# A nanobody interface with an Rrf2 family regulator

## The starting design and its site

The starting design was a nanobody modelled against a largely helical surface of an Rrf2 family transcriptional regulator from unclassified Chloroflexota.

Target sequence, possibly one domain of the protein: MRISTKGEYGIRAMLDLAHHYGEGYIQSSDIAERHQIPENYLCQLLITLRKAGLIRSRRGPQGGHMLSRPPEQISMAAVVIALEGPVAPMSCAQEGIVHDCHLGEACAVREVWLQITEATEKILEETSFRSLLQREKEGLAIRN

Starting nanobody: EVQLVESGGGLVQAGGSLRLSCVASGIIRALKSVAWYRQPPGNERDWVATIRRRKPFVADSVKGRFTVSRDNAKNTLYLQMNSLEPEDTATYYCWDERRQIWGQGTLVTVSS

Residues are numbered sequentially along each chain, not by an antibody scheme. All structures and outcomes were computed, with no affinity measurements behind them.

The nanobody used its framework as well as its loops. Framework residues Tyr37, Asp46, Trp47 and Trp102 met the target around Gly53, Arg56 and Arg69, while CDR2 lay beside target Glu72 and Gln73. CDR3 covered target Ala52, Ala78, Ile81 and Ala82, and arginines in CDR1 and CDR3 reached the target's Glu95, Glu118 and Glu121. Each trial edited the best design so far, called the template, and was compared with it.

## The CDR3 contacts and neighbouring loops

Trial 1 changed binder glutamate 97 to tyrosine. The glutamate had formed a salt bridge with target Arg69, hydrogen-bonded to Ser75 and rested against Ala78. Predicted affinity was far lower, and the variant could not be placed reliably on the target. A bulky, neutral ring probably suited neither the available space nor the charge of Arg69.

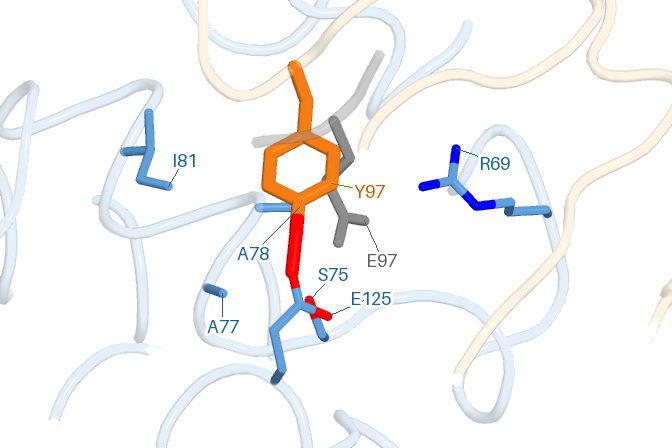
Glutamate 97 to tyrosine near target Arg69, Ser75 and Ala78, with the old side chain gray, the new one orange and target residues blue. Here and below, any dashes link polar atoms that lie close in one sampled model; the text counts only contacts that most of the models share.

In trial 2, binder arginine 52, which hydrogen-bonded to the backbone of target Glu72, was changed to lysine. The ranking hardly moved, and the template stayed. Lys52 only grazed target Ser75 and Glu125, while binder Lys32 gained a salt bridge with Glu125, perhaps offsetting the lost bond.

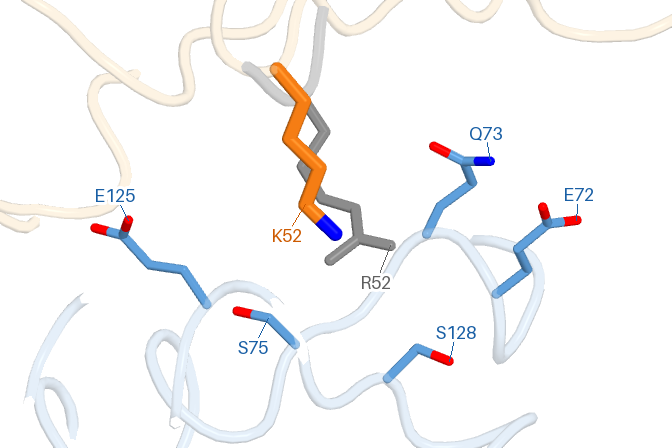
Arginine 52 to lysine, with target Glu72, Ser75 and Glu125.

Trial 3 converted binder arginine 98 to glutamine, replacing a residue that formed salt bridges with target Glu95 and Glu121. The edit was computed to be favorable and entered the template. Gln98 hydrogen-bonded to target Glu125 instead. This exchange did not readily explain the gain, but suggested that those salt bridges had been worth little.

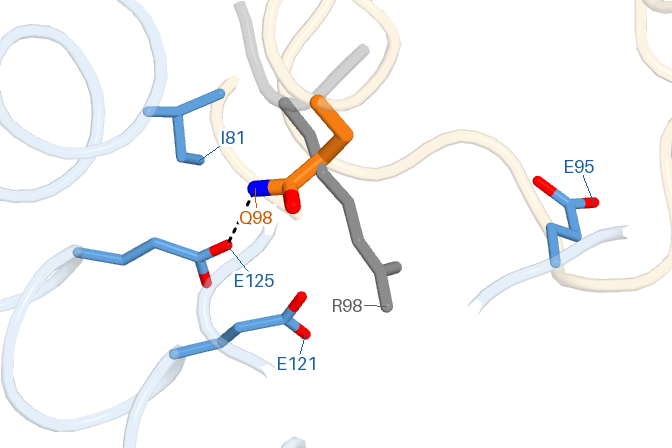
Arginine 98 to glutamine among target Ile81, Glu95, Glu121 and Glu125.

Two binder edits made up trial 4: lysine 32 to arginine and glutamine 100 to tyrosine. Lys32 had paired with target Glu118 and Glu121, and Gln100 had lain against Ile81 and Ala82. The variant ranked far lower and was discarded. No dependable binding arrangement emerged; the tyrosine may have crowded the target helix, but neither edit was tested alone.

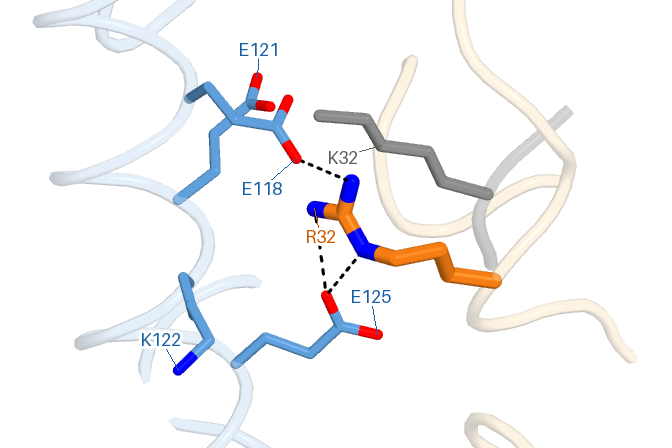
Lysine 32 to arginine, facing target Glu118 and Glu121.

Trial 5 changed arginine 52 to threonine and phenylalanine 57 to isoleucine in the binder's CDR2. Both had met target Gln73, the arginine by a hydrogen bond to its backbone and the phenylalanine by packing. Predicted affinity was essentially unchanged, and neither edit was kept. Thr52 made no lasting contact, whereas Ile57 still touched Gln73, suggesting that neither the bond nor the ring was essential.

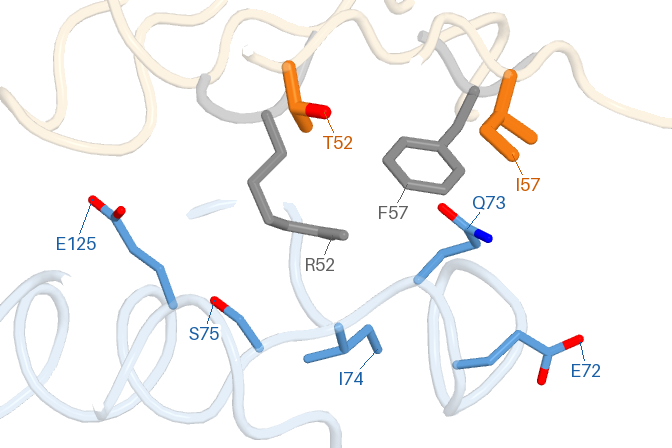
Arginine 52 to threonine and phenylalanine 57 to isoleucine, beside target Glu72 and Gln73.

In the binder's CDR3, trial 6 combined arginine 99 to proline with glutamine 100 to arginine. Arg99 had formed a salt bridge with target Glu95, while Gln100 contacted Ile81 and Ala82. The modelled interface deteriorated sharply, so the template stood. The variant's placement was uncertain. Proline removed a charge and may have distorted the loop, although its effect could not be separated from the arginine's.

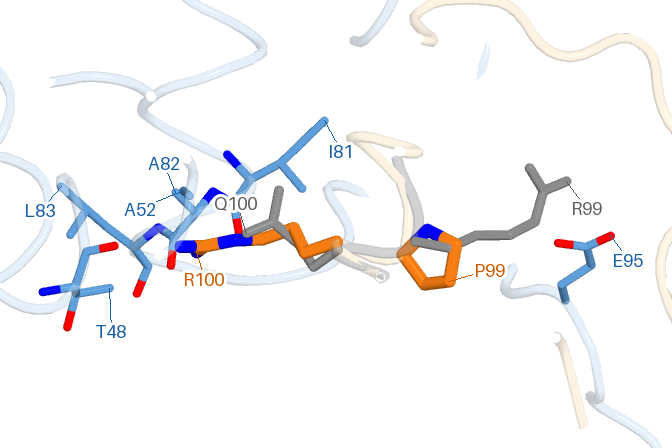
Arginine 99 to proline and glutamine 100 to arginine, overlaid on the earlier design's pose near target Ile81, Ala82 and Glu95.

Trial 7 changed binder arginine 52, still bonded to the backbone of target Gln73, to isoleucine. The variant ranked level with the template and was not adopted. Ile52 leaned against Gln73, so nonpolar contact may have substituted for the hydrogen bond.

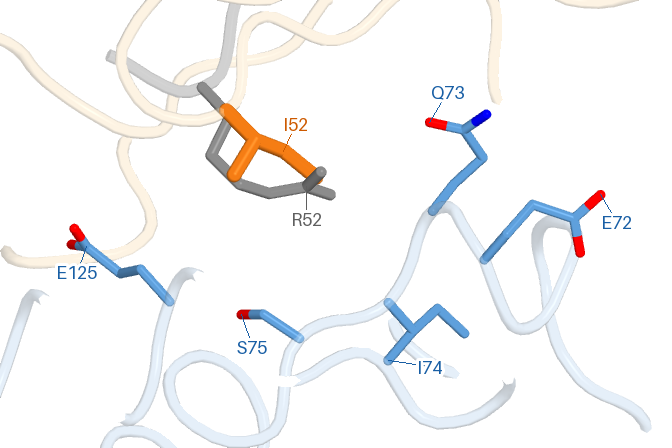
Arginine 52 to isoleucine, with target Glu72, Gln73 and Ser75.

In trial 8, binder glutamine 98, a hydrogen-bond partner of target Glu125, was changed to tyrosine. Predicted affinity was higher, and this design became the template. Tyr98 preserved the bond and laid its ring against target Ile81, Glu121 and Glu125, while binder Trp95 gained a hydrogen bond to the backbone of target Ala52. The ring probably helped by covering the isoleucine and the nonpolar stems of the glutamates.

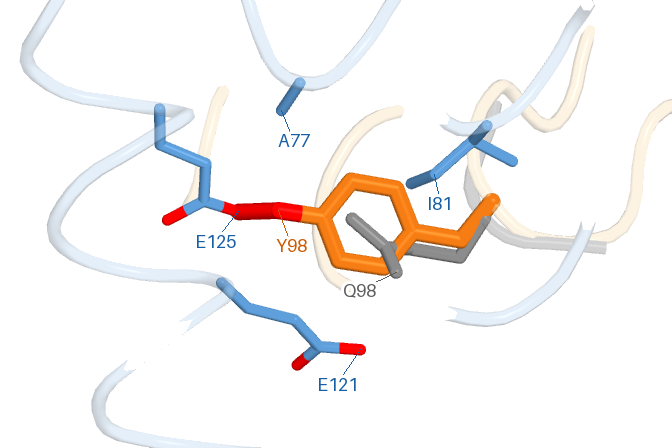
Glutamine 98 to tyrosine among target Ala77, Ile81, Glu121 and Glu125.

## Around target Glu95 and Ile81

Trial 9 exchanged binder isoleucine 28 for leucine. Ile28 had touched target Glu95 and hydrogen-bonded to it through its own backbone. The edit was computed to be neutral and was left out. Leu28 made the same contacts, as might be expected of a similar side chain on an unchanged backbone.

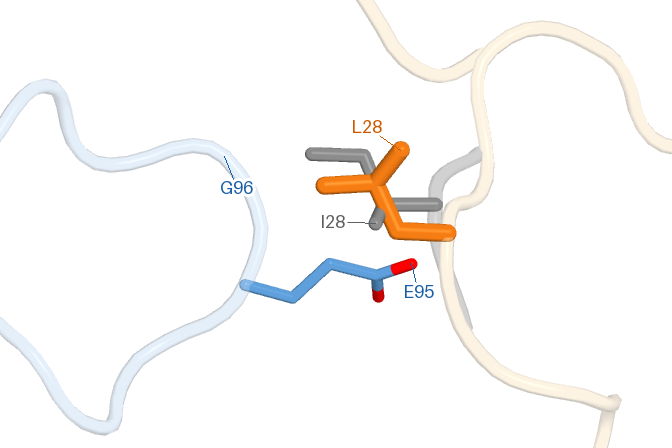
Isoleucine 28 to leucine, beside target Glu95 and Gly96.

Trial 10 tested binder glutamine 100 to arginine alone, at the contact with target Ile81 and Ala82. This variant ranked lower and was set aside. Arg100 reached Ile81 but not Ala82, and binder Glu97 lost contact with target Ala78. A longer, charged side chain apparently fitted this nonpolar patch less well.

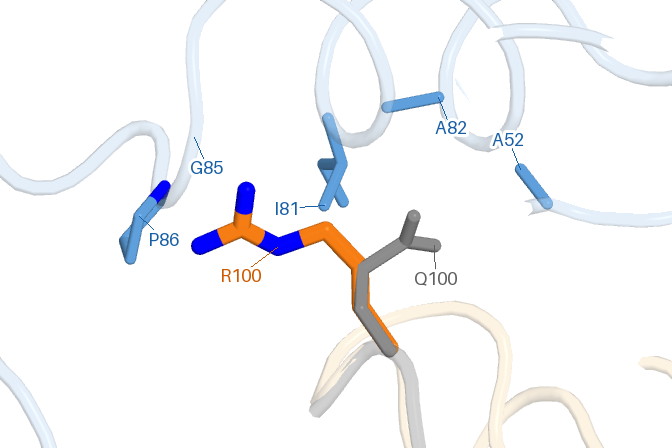
Glutamine 100 to arginine near target Ala52, Ile81 and Ala82.

Trial 11 paired isoleucine 28 to methionine with arginine 53 to tyrosine. Binder Ile28 had contacted target Glu95, and binder Arg53 had formed salt bridges with Glu118 and Glu125. Predicted affinity stayed about the same, and the template was retained. Met28 preserved the Glu95 contacts, while Tyr53 rested on Glu125 without either bridge. Binder Arg52 gained a salt bridge with target Glu125 and bonds to the backbones of Glu72 and Glu125, possibly compensating for this and for binder Glu97 parting from target Ala78.

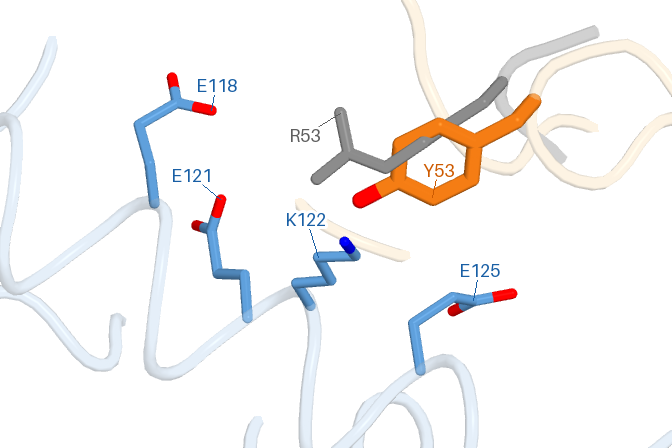
Arginine 53 to tyrosine, facing target Glu118, Lys122 and Glu125.

In trial 12, binder arginine 99, the salt-bridge partner of target Glu95, was changed to histidine. The edit was computed to be unfavorable and was dropped. His99 scarcely reached Glu95, binder Ile28 lost its contacts with that residue, and binder Arg29 lost its backbone bond to it. New contacts from binder Lys32 to Glu95 and from binder Arg53 to target Lys122 seemed insufficient. The long, charged arginine may have held Glu95 where CDR1 could engage it.

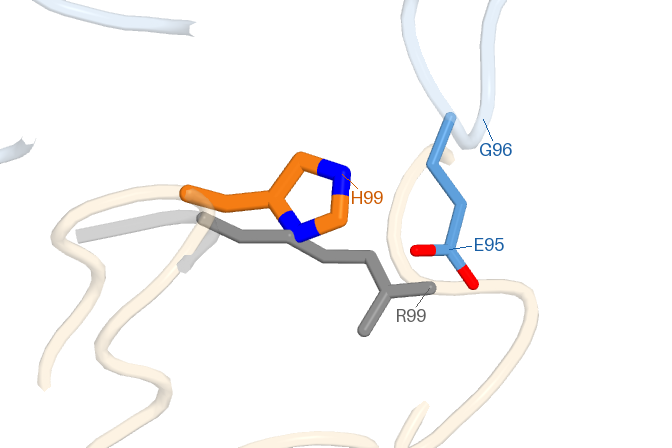
Arginine 99 to histidine, with target Glu95 and Gly96.

## The CDR2 edge and the target helices

Trial 13 changed binder arginine 52, which in this template lay against target Glu125, to glutamine. The variant ranked higher and became the template. Gln52 only brushed target Ser75 and Glu125, so its contacts did not explain the gain. Nor did charge removal alone, since threonine and isoleucine had brought no benefit in earlier templates.

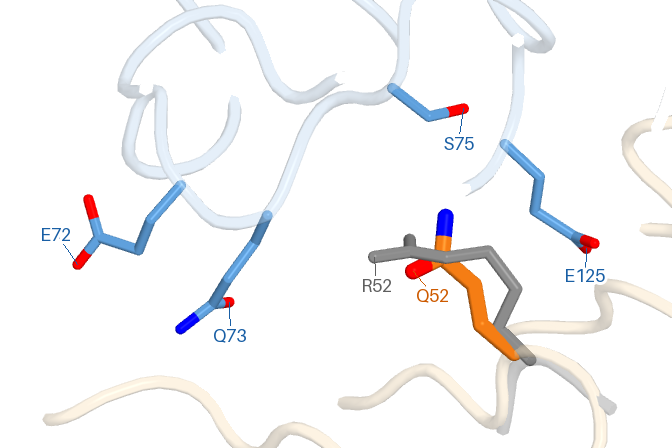
Arginine 52 to glutamine near target Gln73, Ser75 and Glu125.

Binder phenylalanine 57, resting on target Gln73, was changed to tyrosine in trial 14. The modelled interface neither improved nor deteriorated, and phenylalanine stayed. Tyr57 made the same contact, its hydroxyl apparently adding little.

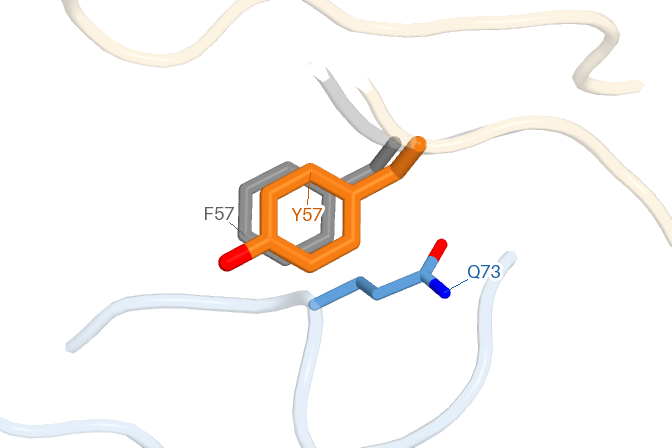
Phenylalanine 57 to tyrosine, beside target Gln73.

Trial 15 combined glutamate 97 to aspartate with tyrosine 98 to phenylalanine. Binder Glu97 had paired with target Arg69 and touched Ala78; binder Tyr98 had covered Ala77, Ile81 and Glu125, hydrogen-bonding to the last. The modelled interface improved, and both edits were carried forward. Asp97 kept the glutamate's contacts, while Phe98 gave up the hydrogen bond and extended its packing to target Glu121. Binder Gln52 settled against target Glu125, and binder Arg29 lost its packing against Glu95. A shorter acid and a less polar ring may have fitted more snugly, but neither could be credited separately.

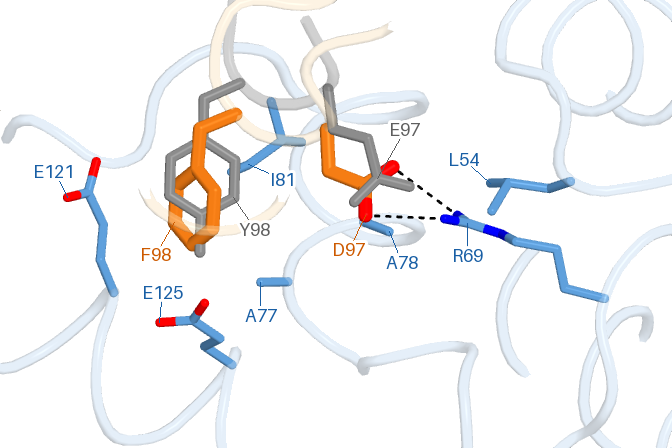
Glutamate 97 to aspartate and tyrosine 98 to phenylalanine, with target Arg69, Ala78, Ile81, Glu121 and Glu125.

Trial 16 changed binder arginine 29 to serine. The arginine had formed salt bridges with target Glu118 and Glu121, and its backbone had bonded to Glu95. Predicted affinity was little altered, and the edit was not kept. Ser29 retained the backbone bond and added a hydrogen bond to Glu95, while binder Arg53 gained a salt bridge with target Glu118, plausibly balancing the losses.

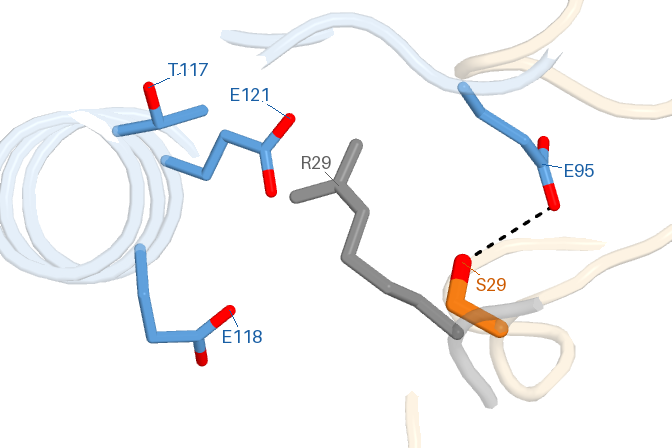
Arginine 29 to serine near target Glu95, Glu118 and Glu121.

## The interface as a whole

The best design came from trial 15 and ranked far higher than the start, with a confidently predicted interface. Its net edits were arginine 52 to glutamine, glutamate 97 to aspartate and arginine 98 to phenylalanine.

Final nanobody: EVQLVESGGGLVQAGGSLRLSCVASGIIRALKSVAWYRQPPGNERDWVATIQRRKPFVADSVKGRFTVSRDNAKNTLYLQMNSLEPEDTATYYCWDDFRQIWGQGTLVTVSS

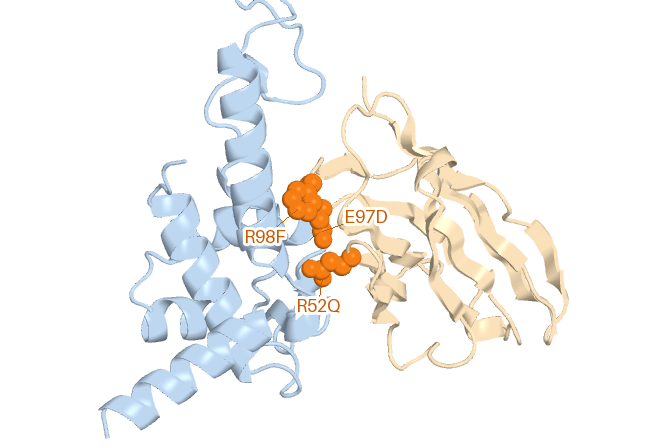
The final complex, with the target pale blue, the binder pale orange and side chains that differ from the start as orange spheres.

The predictions favored a binder whose CDR3 supplied an acid at 97 for target Arg69, an aromatic ring at 98 over Ala77, Ile81 and the adjacent glutamates, arginine at 99 for Glu95, and glutamine at 100 against Ile81 and Ala82. Binder Tyr37, Asp46, Trp47, Trp95 and Trp102 also carried the interface, although they were never varied. Basic residues at binder positions 29, 32 and 53 complemented the target's acidic helix, but those at 29 and 53 appeared replaceable when neighbours compensated. Glutamine was preferred at binder position 52 for unclear reasons, while 28 and 57 tolerated other largely nonpolar side chains. The models argued against replacing the acid at 97 with a bulky ring, giving up Arg99, or placing arginine, and possibly other large residues, at 100.